Designing an antibody against a Xanthomonadales nucleotide pyrophosphohydrolase

A tryptophan sits in a short loop of this Xanthomonadales nucleotide pyrophosphohydrolase, between a helix bearing tyrosines and a helical surface rich in acids. Our antibody Fv is modelled against this site.

Target sequence: MDFSDLEKSALQLNALYEQLETLRYGRVWTTQELALGFVGDVGDLAKLIQAEAGVRTIDDHKAKLGHELSDCLWSILVLANKCGIDLEAEFVKNTREIAAHVAGELEGQTSTG

Starting antibody: VH: QVQLQESGPGLVKPSETLSLTCTVSGFYGKRIYYHWVRQAPGKGLEWLGVIRDKVNTYYNTPFTSRLTISVDTSKNQFSLKLSSVTAADTAVYYCARVDVGMLVHWGQGTLVTVSS VL: EIVLTQSPDFQSVTPKEKVTITCRASQSVGKLLHWYQQKPDQSPKLLIKHASELVSGIPSRFSGSGSGTDFTLTINSLEAEDAATYYCQQHTIDSSTFGQGTKLEIK

The predicted pose of the binder on its target:
């Protein structure tokens, strides 16, 4: 399963949500509303990370952490699509640029010292 | 199976903040809507507001300056704060949950009296 | 703001009669209109969702119809336990309003 398969799965689920929202509430969630939902998920993720560290007590936190990470990924994939962003291309470009910069810093330390 | 229970003080002084908590015995999930509704004695139902996805809140227009609805997912609770109360805010306050299937669960209601 | 106006406000009715309650919306709500029953000292109970869809467990003597701005709740062959106050409600993703209520009493 590659990145495009994950994108398809996320978008298919989002399409099901939008059909349900239209039938039951007369409109779909806006991109802004989805972004706020993502902020809520990130907040819960942070609390689950605290539970992994023993700083906070949450029942069944290991399973909830896996679920919450999945929800966060779903949100990022859907938001990128709604904003017209090729997320795979942006991720690859950005990580390559950062790696080149960091590698250059490491070489500067060994070559001219 | 899903049960809701309102809790908080039954008496609040004018100009103070009314604070209620709804405890939900069911599990949180996506696309669940948590509402507050009130009913003054002898009057009809009045919708106050809703919170969904832990952060998205919408308030009935007369309450936008006084009302805050919030969630604490670790405690399975959502809360109502209504500031600057008057006798007109005396009512039975209900919490309610609407899930994906348009299944509606109501709390039992709690009477809050605003009196000196 | 969407205003829901019910008619009548109050009705005294005889058992086994057909009862009709109306709800008029100030602007179109499509089919997003729901009906509740509330008995004294009880929480509201959903009867009809999306104008005409009977909720599971609600007796078939209750039915709903309408779309847009004009909606009707019908009770065919009223029973004594149907004495209650009935509310229409519109509910969207970000708002809700209730009608003022219709009180039914049994003669």
């Amino acid at each position: 399963m590659d990145f495009s398969d994950l994108e398809k799965s996320a978008l298919q689920l989002n399409a099901l949500y939008e059909q349900l929202e239209t039938l039951r509430y007369g409109r779909v969630w806006t991109t802004q509303e989805l972004a706020l939902g993502f902020v809520g998920d990130v907040g819960d993720l942070a609390k689950l990370i605290q539970a992994e560290a023993g700083v906070r007590t949450i029942d069944d936190h290991k399973a909830k952490l896996g679920h919450e990470l999945s929800d966060c990924l779903w949100s990022i994939l859907v938001l990128a699509n709604k904003c017209g962003i090729d997320l795979e291309a942006e991720f690859v470009k950005n990580t390559r640029e950062i790696a080149a910069h960091v590698a250059g810093e490491l070489e500067g330390q060994t070559s001219t010292g | 199976q899903v049960q809701l229970q309102e809790s908080g003080p039954g008496l609040v002084k004018p100009s103070e903040t009314l604070s209620l908590t709804c405890t939900v015995s069911g599990f949180y999930g996506k696309r669940i809507y948590y509402h507050w509704v009130r009913q003054a004695p002898g009057k009809g139902l009045e919708w106050l507001g809703v919170i969904r996805d832990k952060v998205n809140t919408y308030y009935n227009t007369p309450f936008t300056s006084r009302l805050t609805i919030s969630v604490d997912t670790s405690k399975n609770q959502f809360s109502l704060k209504l500031s600057s109360v008057t006798a007109a805010d005396t009512a039975v306050y209900y919490c309610a949950r609407v899930d994906v299937g348009m299944l509606v669960h109501w709390g039992q209601g709690t009477l809050v009296t605003v009196s000196s | 703001e969407i205003v829901l106006t019910q008619s009548p406000d109050f009705q005294s009715v005889t058992p086994k009669e057909k009862v009709t309650i109306t709800c008029r919306a100030s602007q179109s709500v499509g089919k997003l209109l729901h009906w509740y029953q509330q008995k004294p000292d009880q929480s509201p109970k959903l009867l009809i969702k999306h104008a005409s869809e009977l909720v599971s467990g609600i007796p078939s003597r209750f039915s709903g119809s309408g779309s847009g701005t004009d909606f009707t709740l019908t009770i065919n062959s009223l029973e004594a336990e149907d004495a209650a106050t009935y509310y229409c409600q519109q509910h969207t993703i970000d708002s809700s309003t209730f009608g003022q209520g219709t009180k039914l009493e049994i003669k």

All structures and outcomes here come from computation, not experiment. Antibody residues are marked VH or VL and numbered sequentially along each chain; unmarked residues belong to the target. Each design faces the incumbent, the best so far.

1. Which is predicted to bind more tightly, the VH N56D design or the starting antibody? The starting antibody. In CDR-H2, VH Asn56 hydrogen-bonds to the Glu33 backbone and rests against Glu33 and Leu36. With aspartate there is no reliable pose, plausibly because it puts a negative charge beside Glu33.

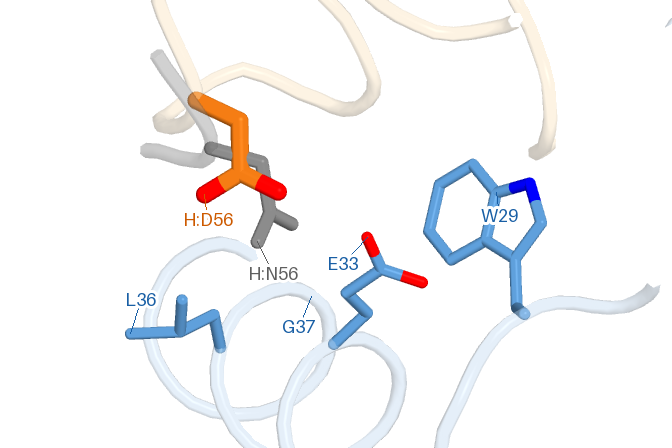
VH N56D near Glu33 and Leu36, with the old side chain gray, the new one orange and target residues blue. These views use one predicted model apiece and draw its polar contacts as dashes; a bond that most other predictions lack is treated as absent in the text.

2. Is predicted binding preserved, improved or reduced by VH K30S and VH Y33I? Greatly reduced. In CDR-H1, VH Lys30 pairs with Asp41 and touches Asp71, while VH Tyr33 lies against Tyr25 and hydrogen-bonds to Trp29. The swaps remove a charge and an aromatic ring, and either loss could explain the uncertain placement.

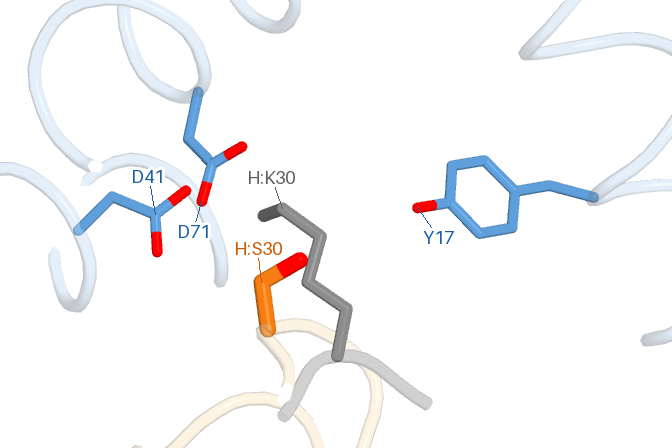
VH K30S with Tyr17, Asp41 and Asp71.

3. Where does VH Y58V with VL T92I stand in predicted binding? Behind the incumbent, with no dependable pose. VH Tyr58 hydrogen-bonds to Glu33, which a valine side chain cannot do, while VL Thr92 only grazes Tyr25. Their effects cannot be separated.

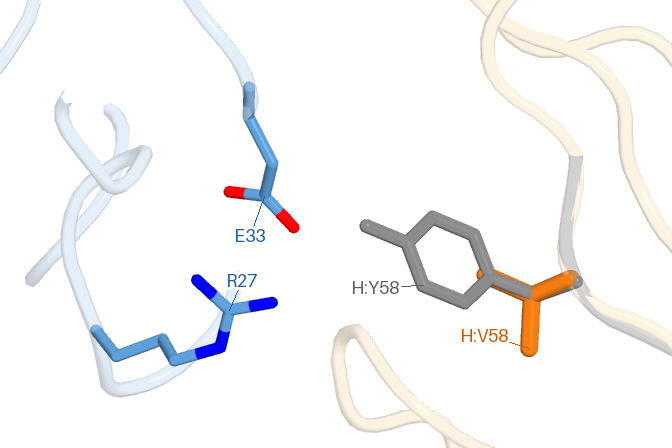
VH Y58V laid onto the incumbent's pose, with Arg27 and Glu33.

4. What verdict describes the predicted binding effect of VH R31G with VL D94I? Decline. VH Arg31 lies against Tyr17 and Trp29 and pairs with Glu21, while VL Asp94 pairs with Arg27. Neither replacement can form a salt bridge, which may be why the pose becomes uncertain.

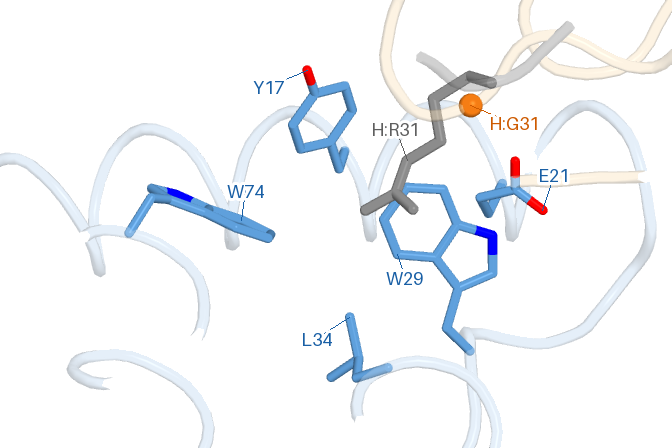
VH R31G with Tyr17, Glu21 and Trp29.

5. Do VH K54H and VL L32A undermine the incumbent's predicted binding? Yes, severely, leaving no trustworthy pose. VH Lys54 lies over Gly40 and forms salt bridges with Asp41 and Asp44, and VL Leu32 leans on Arg24 and Tyr25. Mostly neutral histidine probably suits those acids less well, and alanine lacks leucine's reach.

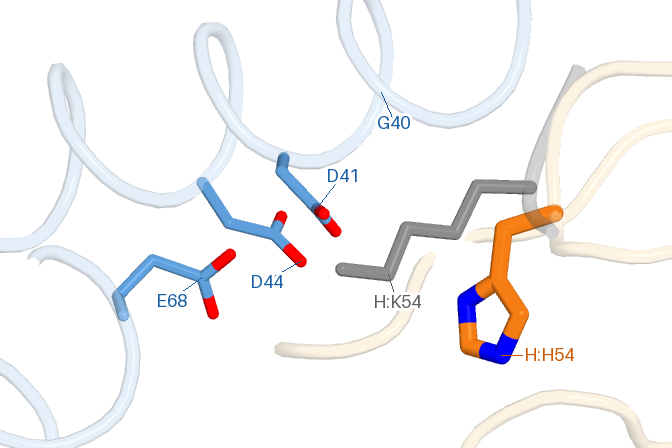
VH K54H laid onto the incumbent's pose, with Gly40, Asp41 and Asp44.

6. Is VH R52K predicted to gain affinity? Yes, and it becomes the incumbent. Like the arginine, VH Lys52 touches Trp29 and pairs with Glu33, and it remains near the positive Arg27. Those unchanged contacts do not explain the gain, though a new hydrogen bond from VL His50 to the Arg24 backbone may contribute.

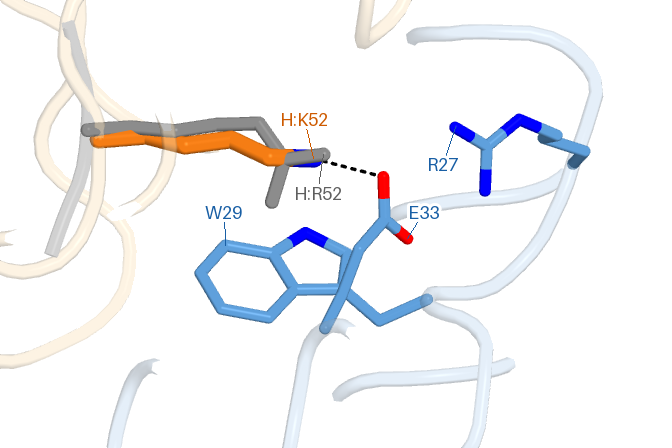
VH R52K with Arg27, Trp29 and Glu33.

7. Which is expected to bind more tightly, the incumbent or a design with VH R31V, VH N56Y, VH V100Y and VL E53T? The incumbent, by far. Tyrosines may crowd the spots where VH Asn56 meets Glu33 and VH Val100 meets Leu20 and Glu21. The swaps also remove VH Arg31, which touches Tyr17 and Trp29, and VL Glu53, which pairs with Arg24. No clear pose emerges.

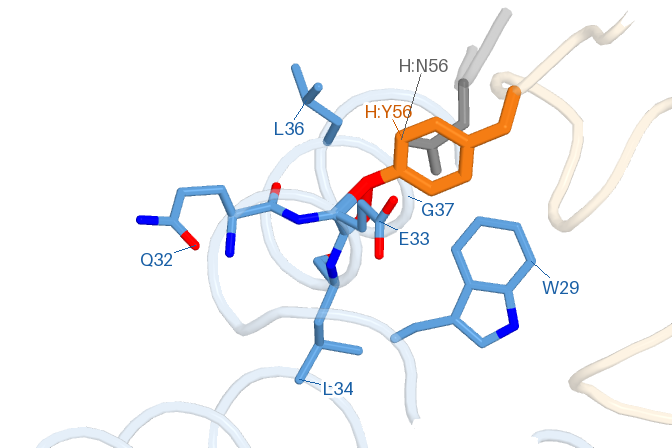
VH N56Y with Trp29, Glu33 and Leu36.

8. Do VH R31K and VH D99Y preserve, improve or reduce modelled binding? They reduce it sharply, and placement is uncertain. Lysine keeps the charge of VH Arg31 but lacks its flat end, which may suit Tyr17 and Trp29. In CDR-H3, a bulky tyrosine could disturb the hydrogen bond between the VH Asp99 backbone and Tyr25.

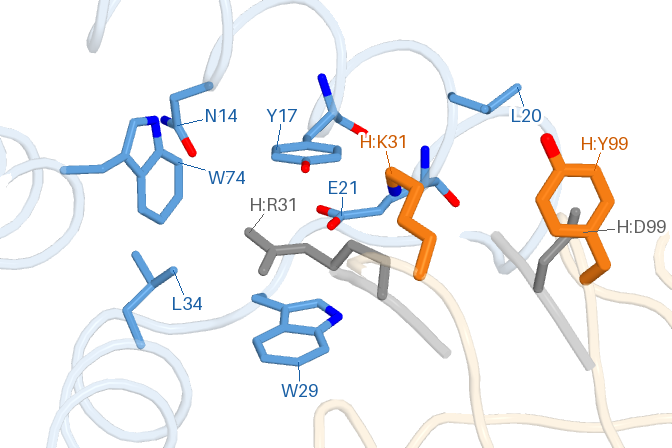
VH R31K and VH D99Y laid onto the incumbent's pose, with Tyr17, Glu21 and Trp29.

9. Where do VH R31W and VH Y33R leave predicted binding? Far behind the incumbent, without a convincing pose. The original pair touches Tyr17, Tyr25 and Trp29. The new pair still offers a ring and a positive charge, so shape and position seem to matter beyond composition.

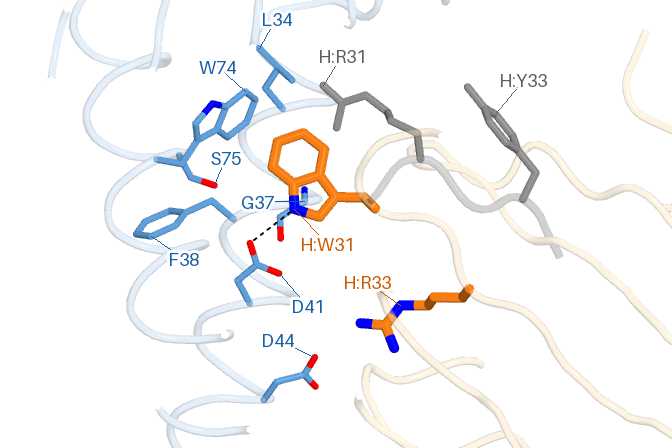
VH R31W and VH Y33R with Leu34, Phe38, Asp41 and Trp74.

10. What do VL K49S and VL I93L bring to predicted binding? Improvement. It is large, and both swaps carry forward. In the framework, VL Ser49 removes a positive charge beside Arg24, probably easing repulsion. In CDR-L3, VL Leu93 keeps Tyr25 and Arg27 but trades Trp29 for Val28, while VH Tyr33 settles against Trp29. Either swap could drive the gain.

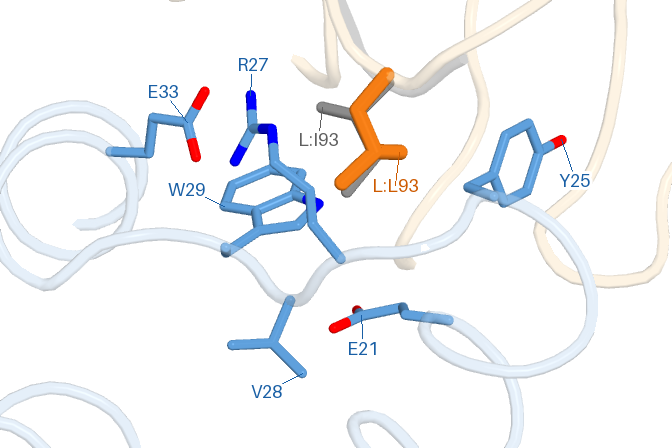
VL I93L with Tyr25, Arg27, Val28 and Trp29.

11. Does VH V100E undermine the incumbent's modelled binding? Yes, badly. VH Val100 nestles against Leu20, whereas glutamate merely brushes Tyr17 and Arg24. VH Asp99 loses its hydrogen bond to Tyr25, VH Met102 its packing there, and VL Glu53 its salt bridge with Arg24. A charge at this hydrophobic spot seems to unsettle its surroundings.

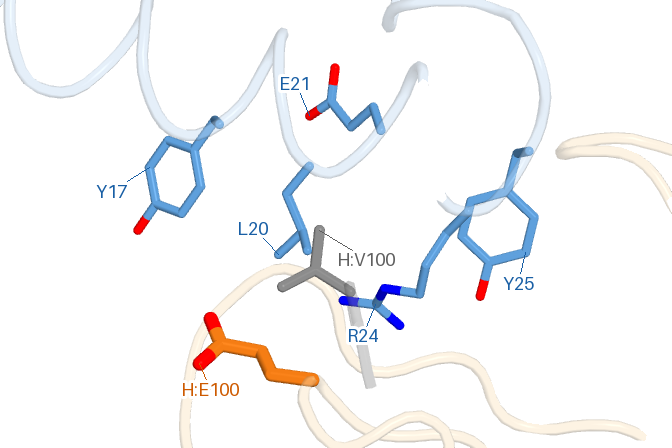
VH V100E with Tyr17, Leu20 and Arg24.

12. Do VH N56M, VH Y58F, VL S49P and VL D94N raise predicted affinity? No, it falls steeply. VH Met56 touches Trp29, Glu33 and Leu36, but neither it nor VH Phe58 keeps the hydrogen bond to Glu33. VL Asn94 gives up the Arg27 salt bridge, and VL Pro49 makes no lasting contact. The combined polar losses are a plausible cause.

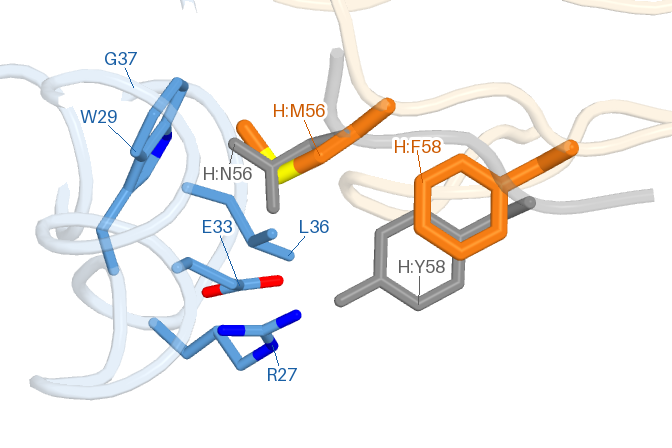
VH N56M and VH Y58F with Trp29, Glu33 and Leu36.

13. Which has tighter predicted binding, the incumbent or a design with VH Y33L, VH Y58V, VH D99S and VH G101Y? Neither; they look equivalent, so the incumbent stays. VH Leu33 keeps Tyr25 but releases Trp29, and hydrogen bonds to Glu33 and Tyr25 disappear. Gains may compensate: VH Tyr101 reaches Tyr17, while VH Lys30 hydrogen-bonds to Ser75 and VH Arg31 to Asn14.

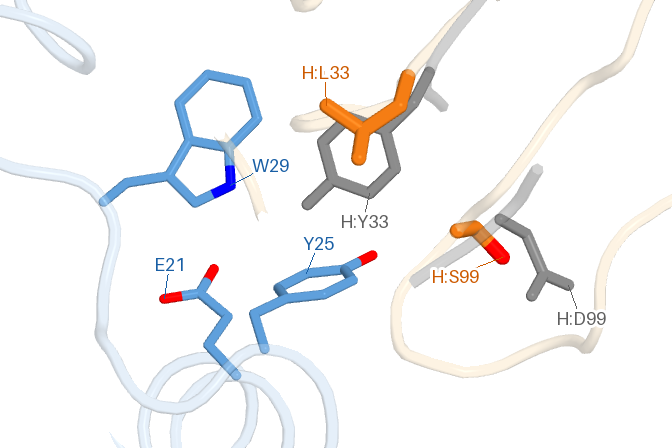
VH Y33L and VH D99S with Glu21, Tyr25 and Trp29.

14. Is computed binding preserved, improved or reduced after VH I32L, VH K52E, VH G101L and VL L93I? Much reduced. VH Glu52 turns a salt bridge with Glu33 into a meeting of like charges, a likely cost. VL Ile93 also reverts from Val28 to Trp29, VH Leu101 picks up Leu20, and VH Leu32 stays off the target, so no swap can be blamed alone.

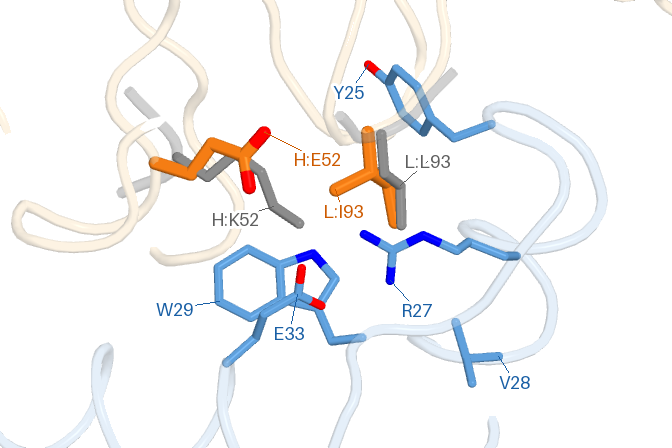
VL L93I and VH K52E with Arg27, Val28, Trp29 and Glu33.

15. Where does a design with VH M102F, VL G30D, VL K31N and VL H91L stand in predicted binding? Ahead, and all its swaps join the incumbent. VH Phe102 keeps methionine's contact with Tyr25 and adds Arg24, both good partners for a flat ring. VL Asp30 and VL Asn31 make no lasting contact, and VL Leu91 only skims Tyr25. The ring is an appealing explanation, but it is not tested alone.

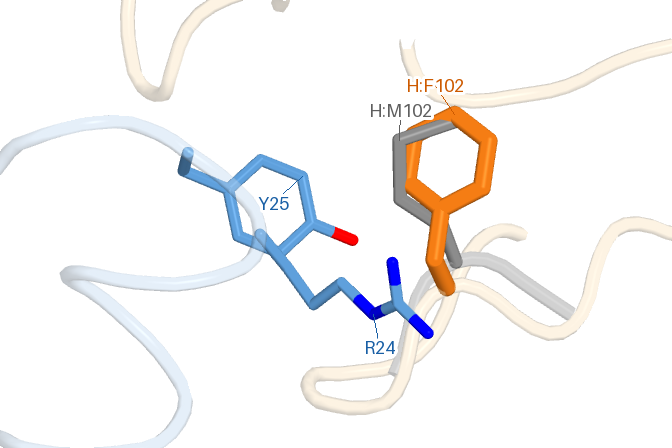
VH M102F with Arg24 and Tyr25.

16. What word sums up predicted binding after VH Y33K? Decline, and a large one. VH Tyr33 fits against Tyr25 and Trp29 and hydrogen-bonds to the latter, while lysine yields no reliable pose. Since leucine is tolerated alongside other swaps in design 13, the trouble may be a charge among these rings.

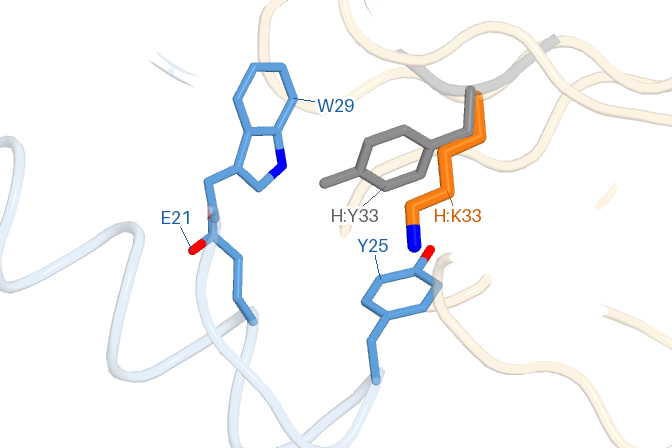
VH Y33K laid onto the incumbent's pose, with Glu21, Tyr25 and Trp29.

17. Does VL D94Q undermine predicted binding? No, it keeps pace, though the incumbent stays. Glutamine replaces the salt bridge to Arg27 with a hydrogen bond, suggesting that a neutral polar partner can suffice here.

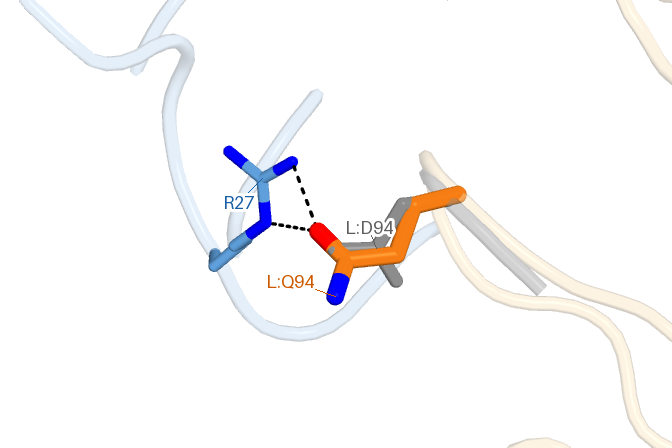
VL D94Q with Arg27.

The best overall is design 15, predicted to bind far better than the starting antibody and modelled with a confident interface. It carries VH R52K and M102F, plus VL G30D, K31N, K49S, H91L and I93L.

Final antibody: VH: QVQLQESGPGLVKPSETLSLTCTVSGFYGKRIYYHWVRQAPGKGLEWLGVIKDKVNTYYNTPFTSRLTISVDTSKNQFSLKLSSVTAADTAVYYCARVDVGFLVHWGQGTLVTVSS VL: EIVLTQSPDFQSVTPKEKVTITCRASQSVDNLLHWYQQKPDQSPKLLISHASELVSGIPSRFSGSGSGTDFTLTINSLEAEDAATYYCQQLTLDSSTFGQGTKLEIK

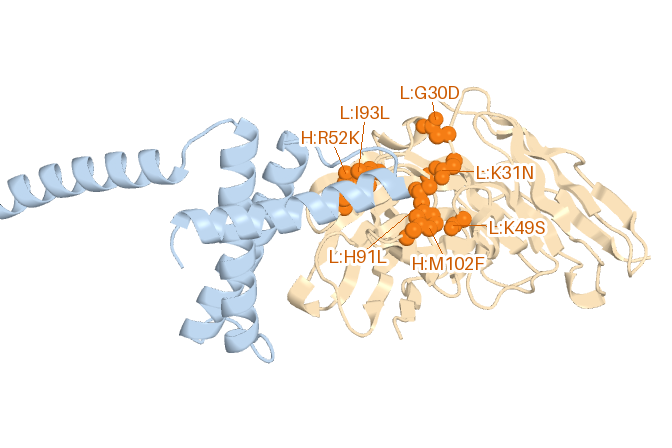
The final complex, with the target pale blue, the antibody pale orange and side chains that differ from the start as orange spheres.

So what does this target want? Around Tyr25 and the Trp29 loop, the predictions favor aromatic or hydrophobic side chains: VH Tyr33, VH Phe102 and VL Leu93, with compact VH Val100 against Leu20. Facing the acids, they favor positive charges: VH Lys30 and VH Lys54 at the patch around Asp41, VH Arg31 by Glu21, and lysine over arginine at VH 52 by Glu33. Polar partners complete the interface, with VH Asn56 at the Glu33 backbone, VL His50 and VL Glu53 at Arg24, and aspartate or glutamine at VL 94 for Arg27.

The clearest things to avoid, each tested alone, are aspartate at VH 56, glutamate at VH 100 and lysine at VH 33. More tentatively, the combined swaps argue against an acid at VH 52, a positive charge at VL 49, and stripping polar contacts without supplying new ones.